Student: The surface this nanobody covers is a patch of loops, helices and a little strand on a bacterial RapZ C-terminal domain-containing protein.

The target sequence: MAPSPVPDQNAMPETKSLTPATLQINILSFGHKHEPPGKTDLLFDVRFLPNPYYVPELKEKTGLDEAVATHALHHENGRQFLVHLFALLDFLLPEFARSGRNNLTIAVGCTGGQHRSVAVAEEIYRHLAKGKWQVQVVHRDIDR

The starting nanobody: EVQLVESGGGLVQAGGSLRLSCVASGITIGNDELAWYRQPPGNERDWVATIDIGNTHYADSVKGRFTVSRDNAKNTLYLQMNSLEPEDTATYYCWDFMTDIWGQGTLVTVSS

A model of the two together, with the target as the first chain:
Amino acid sequence: MAPSPVPDQNAMPETKSLTPATLQINILSFGHKHEPPGKTDLLFDVRFLPNPYYVPELKEKTGLDEAVATHALHHENGRQFLVHLFALLDFLLPEFARSGRNNLTIAVGCTGGQHRSVAVAEEIYRHLAKGKWQVQVVHRDIDR
Amino acid sequence: EVQLVESGGGLVQAGGSLRLSCVASGITIGNDELAWYRQPPGNERDWVATIDIGNTHYADSVKGRFTVSRDNAKNTLYLQMNSLEPEDTATYYCWDFMTDIWGQGTLVTVSS
Repeated sequence: MAPSPVPDQNAMPETKSLTPATLQINILSFGHKHEPPGKTDLLFDVRFLPNPYYVPELKEKTGLDEAVATHALHHENGRQFLVHLFALLDFLLPEFARSGRNNLTIAVGCTGGQHRSVAVAEEIYRHLAKGKWQVQVVHRDIDR
Repeated sequence: EVQLVESGGGLVQAGGSLRLSCVASGITIGNDELAWYRQPPGNERDWVATIDIGNTHYADSVKGRFTVSRDNAKNTLYLQMNSLEPEDTATYYCWDFMTDIWGQGTLVTVSS
């Protein structure tokens, strides 16, 4: 048995591939006008997206509503952002899992924490859930 | 103590231009998300334009005619209004989304 600093060459059984079940991913949405998000490993500032707050019909809704998410994300820049974001996460998360981490926090921030950050956090959640990751989402400022 | 104060309003002929200023005191507007709203006589307050870190957004009714900008050295938000139309007649307000502070407004009247 060769002691290898890189055991993924051949030494480990397939059961030691550190499945998504050993890494808990926590997605946090927040508003930059409120308290900082605390301990985070990845932070995405999504204030470059159109703000639904300025649309009267959407102002009192949240990023959980389809109309708000559509306004914030369903356009060329939003589509491009999600493509790049998911490609980055699909690369990073296996690397973090391989390093033996138990937890990872992905924070998503907009100004108020009710529209854009919520919509983006929900998109990340759906994407990672399809990838069989252990993932949960908390919308810290959705009711503020 | 913390205030946003608009100025630059007045009477202007249709097709003309005006530049509004919003000077902040008691806070540093820095990278705050800042917006212009307007309230036409007898109507609700409507969003006009927003500036955030390097990004600007405009209501469809003013796109291409109005430009929002800021000068952090002067702690001031601007609205350049070109090709003014009578429908642009309103009291114009600035607003700081980070603090929820509004200015008192400046009246713009566009005569035909």

Which residues make up the patch?

Tutor: The target's loops supply His32, Lys33, Arg47, Asn51, Thr111, Gly112 and Gln114, its helices Tyr53, Tyr54 and Arg116, and a strand Asp45. Numbering runs sequentially along each chain, without an antibody scheme. All the structures and outcomes here are computed predictions, and none has been checked by experiment.

Student: What happens on changing binder Phe97 to Asp?

Tutor: Phe97, in CDR3, rests against target Lys33, Tyr53 and Thr111, and its backbone hydrogen-bonds to Lys33. The variant is predicted to bind far worse than the starting design, which is our baseline until a variant improves on it. No reliable pose emerges; a short carboxylate probably cannot cover the surface that the ring does.

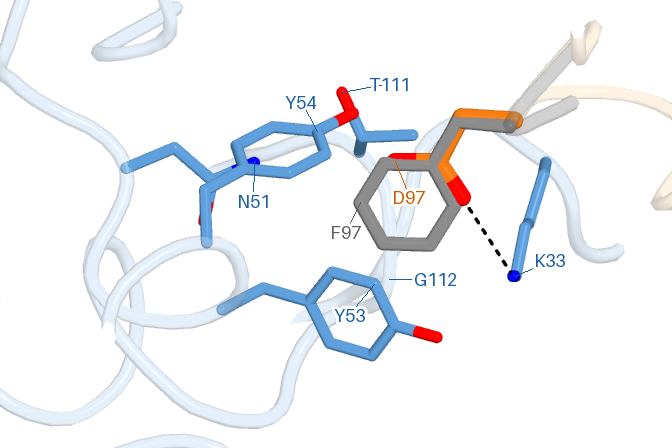
Binder Phe97 to Asp, with the old side chain gray, the new one orange, and target residues including Lys33, Tyr53 and Thr111 blue. Each close-up shows one of several predicted models, with close polar atoms joined by dashes; the text follows the consensus of the predictions, so the two can differ.

Student: And binder Trp95 to Phe?

Tutor: This CDR3 tryptophan lies against target Tyr53 and Tyr54. The variant underperforms in silico. Phe95 only grazes Tyr53, suggesting that the smaller ring falls short of the tyrosines in this setting.

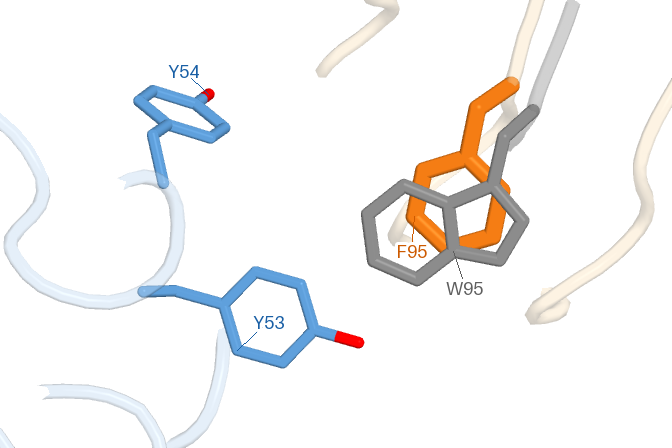
Binder Trp95 to Phe, beside target Tyr53 and Tyr54.

Student: What about Glu33 to Leu with Ala35 to Trp, in the binder's CDR1?

Tutor: Glu33 hydrogen-bonds to target Asn51, Tyr54 and Thr111 and forms a salt bridge with Arg116, while Ala35 touches Tyr54. This pair is predicted to bind far worse, and its placement is uncertain. Leucine cannot make those polar bonds, and tryptophan may crowd Tyr54; either could be responsible.

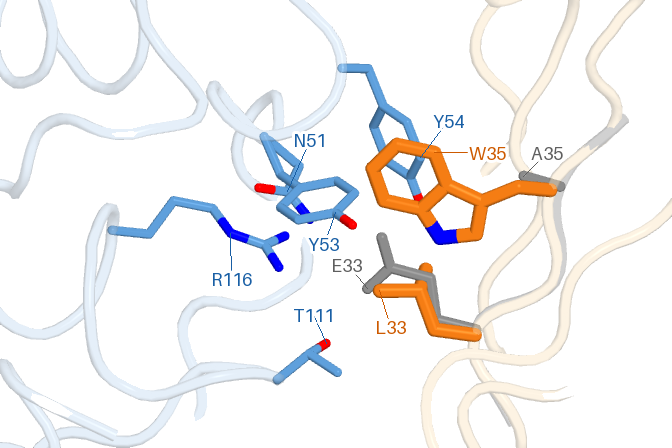
Binder Glu33 to Leu and Ala35 to Trp, laid onto the baseline pose near target Asn51, Tyr54, Thr111 and Arg116.

Student: Suppose the binder has Asp52 to Gln and Met98 to Trp.

Tutor: Asp52 in CDR2 brushes target Arg47 and Thr111, and Met98 in CDR3 leans on target Lys33. In silico the variant underperforms by a wide margin, with no dependable pose. Losing an acid near an arginine may hurt, as may the added bulk, but the effects cannot be separated.

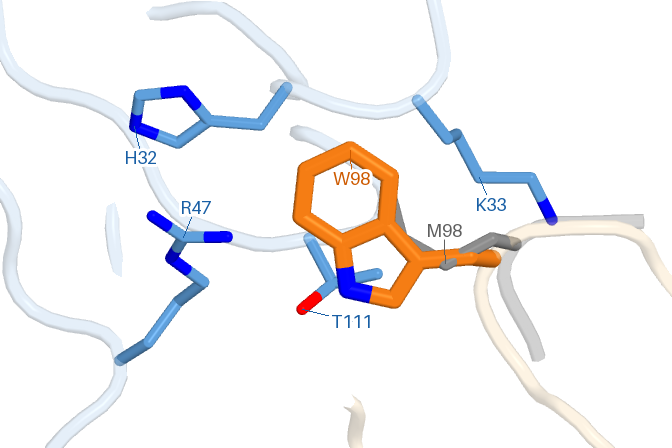
Binder Met98 to Trp, with target His32, Lys33, Arg47 and Thr111.

Student: How does binder Ala35 to Arg fare?

Tutor: The alanine's methyl group sits against target Tyr54. With arginine, the nanobody is predicted to bind far worse and cannot be placed reliably. The space beside that ring probably has no room for a long, charged side chain.

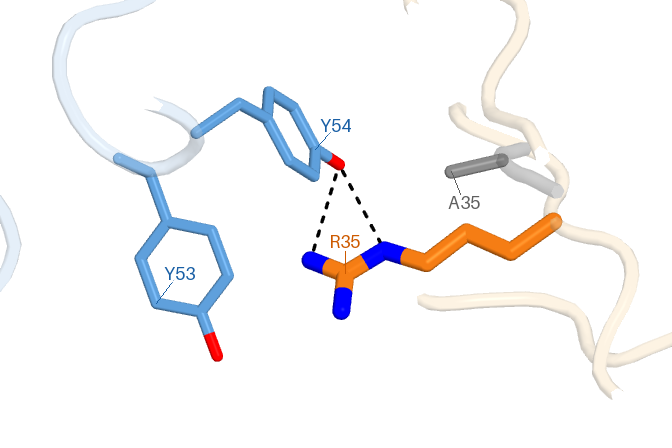
Binder Ala35 to Arg, beside target Tyr53 and Tyr54.

Student: What about binder Phe97 to Arg?

Tutor: This replaces the ring lying on target Lys33, Tyr53 and Thr111. The variant outperforms in silico and becomes the baseline. Arg97 keeps the backbone bond to Lys33 and the contact with Tyr53 and Thr111, despite nearby positive charges on target Lys33 and Arg116. In the binder's CDR2, Asp52 gains a salt bridge to target Arg116, Ile53 meets target Arg47, and Asn55 hydrogen-bonds to the backbone of target Phe48. Perhaps the long, flexible arginine preserves packing while letting CDR2 settle closer.

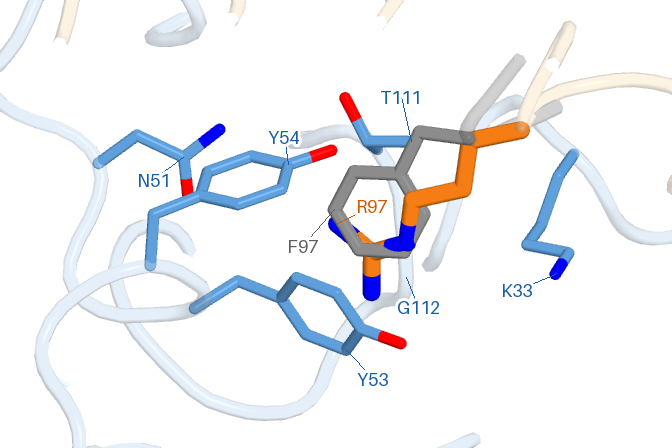
Binder Phe97 to Arg, with target Lys33, Tyr53 and Thr111.

Student: And from there, binder Arg97 to Leu?

Tutor: Arginine reaches target Tyr53 and Thr111, with its backbone bonded to Lys33. The leucine variant is predicted to bind far worse. It retains that bond and Thr111 but loses Tyr53. Binder Ala35 and Tyr37 gain contact with target Tyr54, yet the binder's Asp52 salt bridge, its Ile53 contact and its Glu33 packing against Thr111 disappear. Leucine may lack the necessary reach.

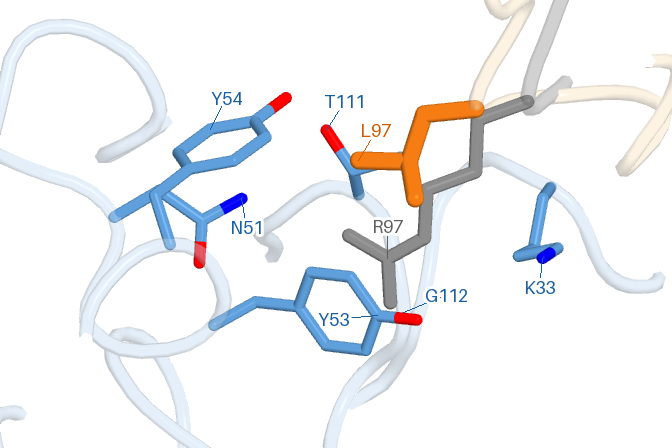
Binder Arg97 to Leu, near target Lys33, Tyr53, Tyr54 and Thr111.

Student: What does binder His57 to Val do?

Tutor: His57, in CDR2, only skims target Pro50, Asn51 and Tyr54. This variant is predicted to bind better, so Val57 joins Arg97 in the baseline. Valine makes no lasting contact with the target, and the contacts do not explain the gain.

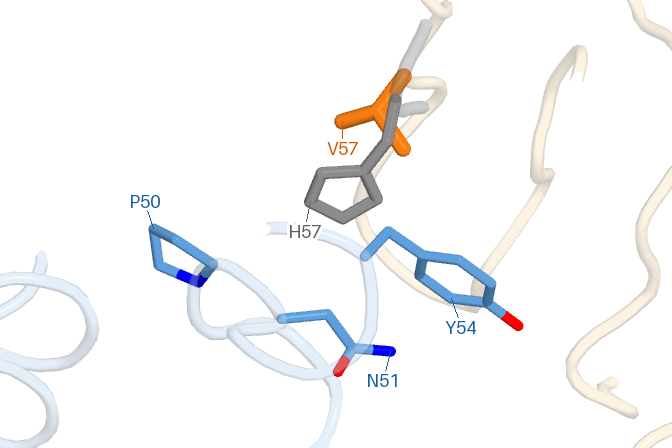
Binder His57 to Val, with target Pro50, Asn51 and Tyr54.

Student: And binder Gly30 to Ser?

Tutor: Gly30 is in CDR1, with no persistent target contact. The variant performs about the same in silico, and the baseline keeps glycine. Serine does not engage the target either, which probably explains the indifference.

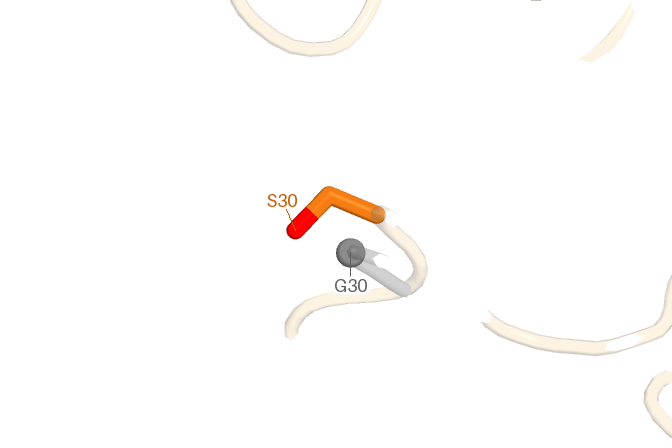
Binder Gly30 to Ser, with no target residue close enough to draw.

Student: What about binder Met98 to Asp?

Tutor: In this baseline, Met98 lies along target His32 and Lys33. The variant is predicted to bind worse. Asp98 trades those contacts for a salt bridge with target Arg47, which apparently does not repay the lost packing.

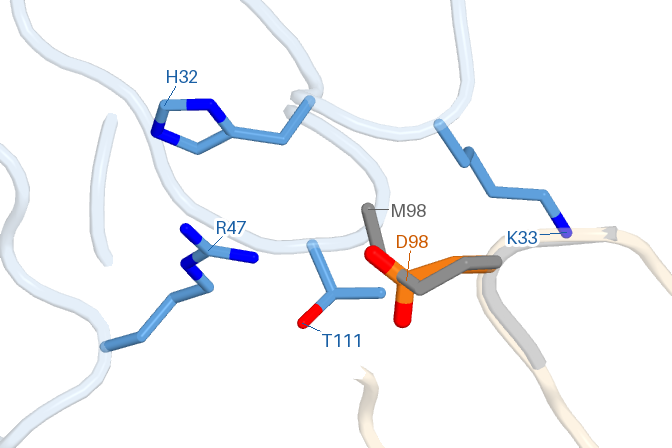
Binder Met98 to Asp, near target His32, Lys33 and Arg47.

Student: How about binder Arg97 to Thr?

Tutor: Arg97 still covers target Tyr53 and Thr111 and bonds to Lys33. Threonine underperforms heavily in silico. Only the backbone bond survives at that position. Binder Asp52 also lets go of target Asn51 and Arg116, and binder Ile53 of target Arg47, so a short side chain here seems to unsettle CDR2 too.

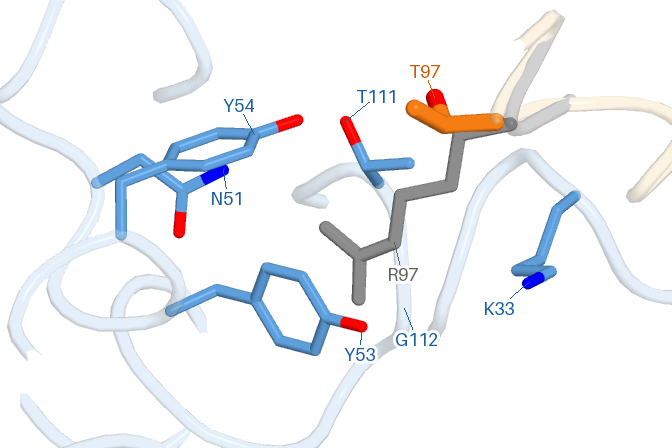
Binder Arg97 to Thr, with target Lys33, Tyr53 and Thr111.

Student: What does binder Arg97 to Leu do with Val57 present?

Tutor: The arginine starts from the same contacts with target Lys33, Tyr53 and Thr111. Again leucine is predicted to bind far worse. This time it touches target Tyr54 and loses even the backbone bond, while binder Asp52 and Ile53 part from target Asn51 and Arg47, respectively. Being hydrophobic appears insufficient here.

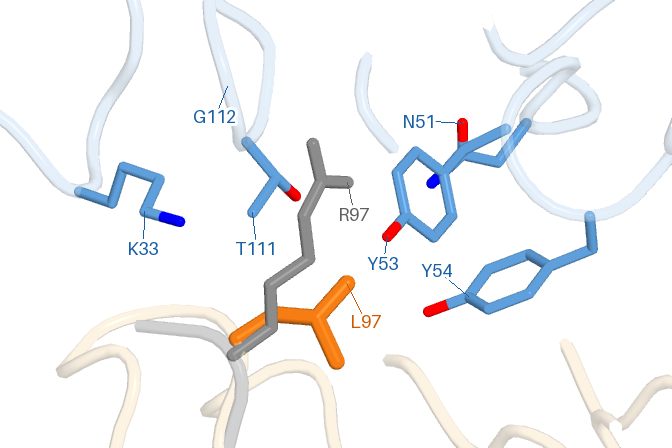
Binder Arg97 to Leu, among target Lys33, Asn51, Tyr53, Tyr54 and Thr111.

Student: And binder Glu33 to Gly together with Arg97 to Asn?

Tutor: Glu33 links target Asn51, Tyr54, Thr111 and Arg116, and Arg97 spans Tyr53 and Thr111. The combination greatly underperforms in silico, yielding no trustworthy pose. Glycine deletes the hydrogen-bonding side chain and asparagine shortens the reach, so both plausibly contribute.

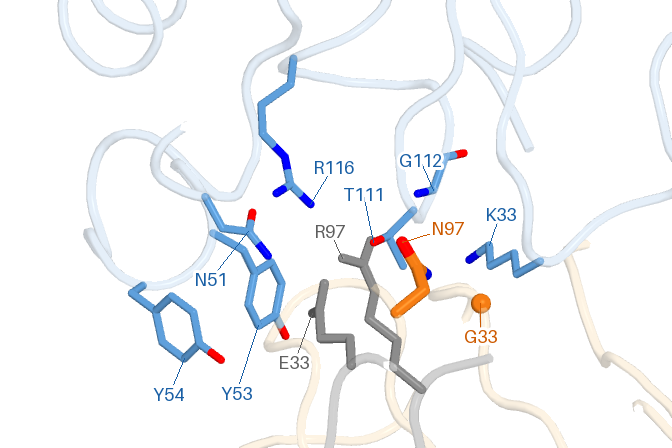
Binder Glu33 to Gly and Arg97 to Asn, with target Lys33, Asn51, Tyr53, Tyr54, Thr111 and Arg116.

Student: What of binder Ala35 to Ile with Ile53 to Asn?

Tutor: Here Ala35 just brushes target Tyr54, and Ile53 rests on target Arg47. The variant is predicted to bind far worse, and its position on the target is unresolved. Crowding near Tyr54 or lost nonpolar contact along Arg47 could each account for that.

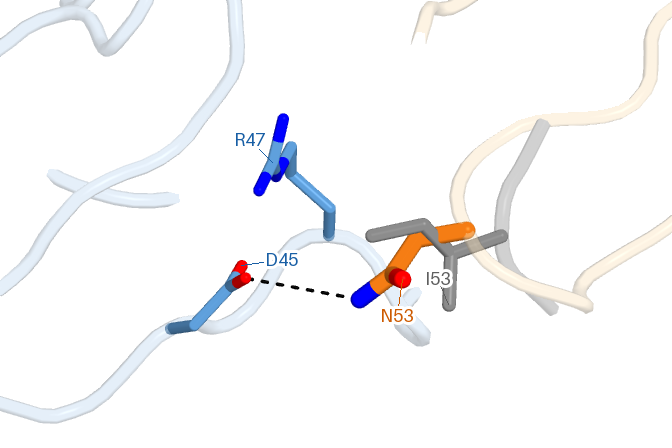
Binder Ile53 to Asn, beside target Asp45 and Arg47.

Student: What about binder Asn55 to Pro with Trp95 to Phe?

Tutor: Asn55 bonds to the backbone of target Phe48, and Trp95 now rests on target Tyr53. The pair outperforms in silico, and both changes enter the baseline. Pro55 has no stable target contact, Phe95 holds Tyr53, and binder Ala35 and Tyr37 close onto target Tyr54. Binder Asp52 loses its bonds to target Asn51 and Arg116, and Arg97 leaves target Thr111. Since Phe95 alone underperforms in the starting design, context may matter, with proline perhaps reshaping CDR2, but neither change can take the credit.

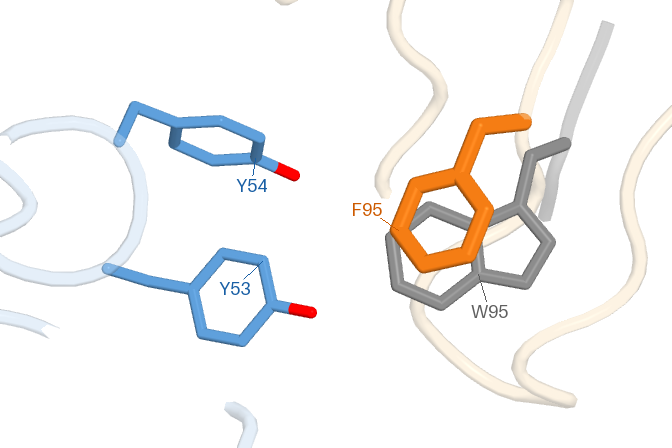
Binder Trp95 to Phe, with target Tyr53 and Tyr54.

Student: And binder Asp52 to Leu?

Tutor: Asp52 now makes only glancing contact with target Arg47, Thr111 and Arg116. The variant is predicted to bind far worse and has no convincing pose. Such light contacts hardly explain this, though an acid near these arginines may help electrostatically even without a salt bridge.

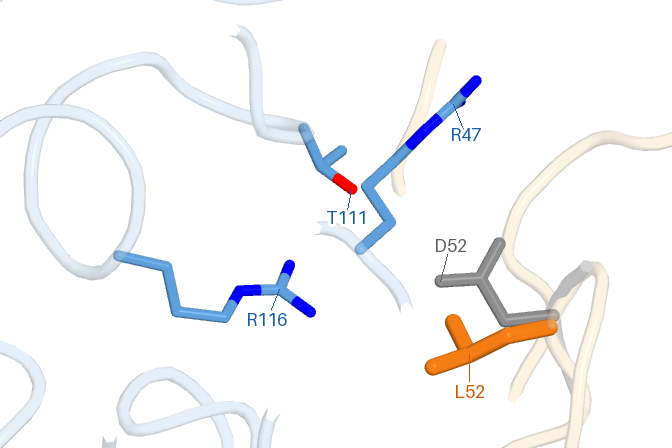
Binder Asp52 to Leu, laid onto the baseline pose near target Arg47, Thr111 and Arg116.

Student: How does binder Arg97 to Phe with Asp100 to Glu fare?

Tutor: Arg97 lies against target Lys33 and Tyr53, and Asp100, also in CDR3, forms a salt bridge with that lysine. In silico this variant underperforms severely, with no reliable placement. Restoring phenylalanine undoes an earlier gain, and the longer acid may misalign the bridge, but their shares are unknown.

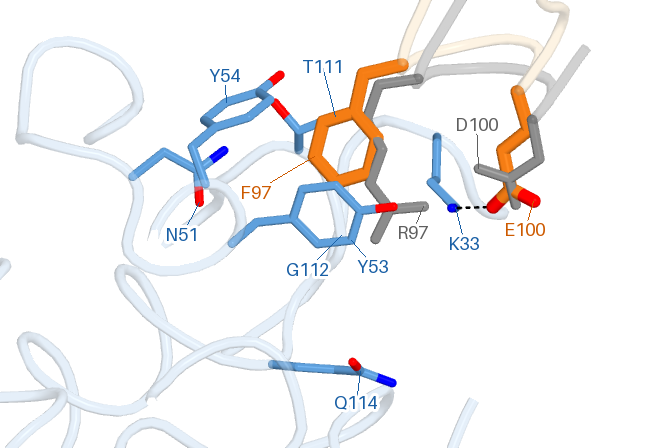
Binder Arg97 to Phe and Asp100 to Glu, near target Lys33, Tyr53 and Gln114.

Student: What about binder Thr50 to Leu with Arg97 to Gln?

Tutor: Thr50 in CDR2 touches target Tyr54, while Arg97 meets target Lys33 and Tyr53. This variant is predicted to bind far worse. Leu50 still touches Tyr54, and Gln97 keeps the backbone bond and contacts target Tyr53 and Thr111, but binder Phe95 loses Tyr53. The bulkier leucine might shift the fit, though the contacts explain little of so large a drop and neither change is isolated.

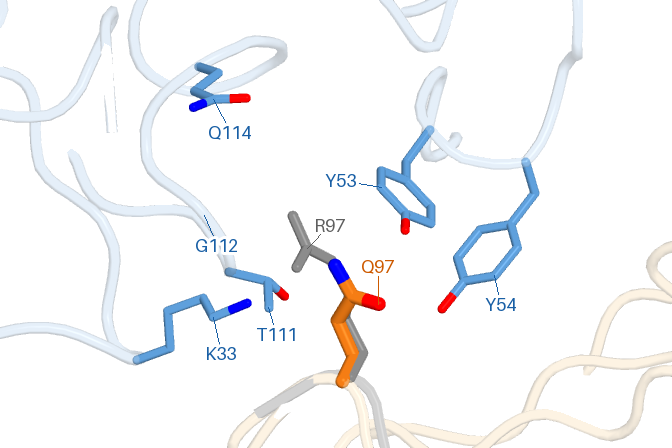
Binder Arg97 to Gln, with target Lys33, Tyr53, Tyr54 and Thr111.

Student: Which design is best overall?

Tutor: The one carrying Asn55 to Pro, His57 to Val, Trp95 to Phe and Phe97 to Arg. It is predicted to bind far better than the starting nanobody, and its interface is modelled with confidence.

Its sequence: EVQLVESGGGLVQAGGSLRLSCVASGITIGNDELAWYRQPPGNERDWVATIDIGPTVYADSVKGRFTVSRDNAKNTLYLQMNSLEPEDTATYYCFDRMTDIWGQGTLVTVSS

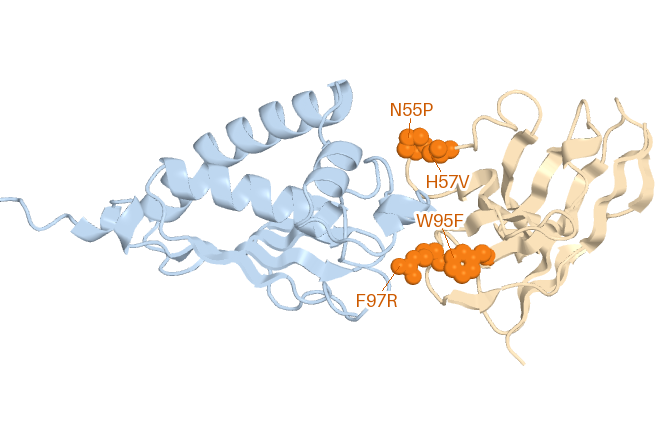
The whole final complex, with the target pale blue, the binder pale orange, and side chains that differ from the start as orange spheres.

Student: So what does this target want from a binder?

Tutor: The predictions favor a close fit around the target's tyrosines. Tyr54 is met by binder Ala35, Thr50 and the framework residues Tyr37 and Trp47, and Tyr53 by an aromatic ring at binder position 95 and by Arg97. Binder Glu33 supplies the polar network to target Asn51, Tyr54, Thr111 and Arg116, although it is only ever replaced alongside another change. Target Lys33 takes a backbone hydrogen bond from binder Arg97, packing from Met98 and a salt bridge from Asp100. Near target Arg47, the favored binder keeps acidic Asp52 and nonpolar Ile53.

The predictions argue against bulk at binder position 35, against removing the acids at 33 and 52, and against short or branched side chains at 97. They also caution against choosing by charge alone: on this positively charged patch, arginine is the best of the residues tried at binder position 97, while aspartate at 98 gains a salt bridge and is still predicted to bind worse.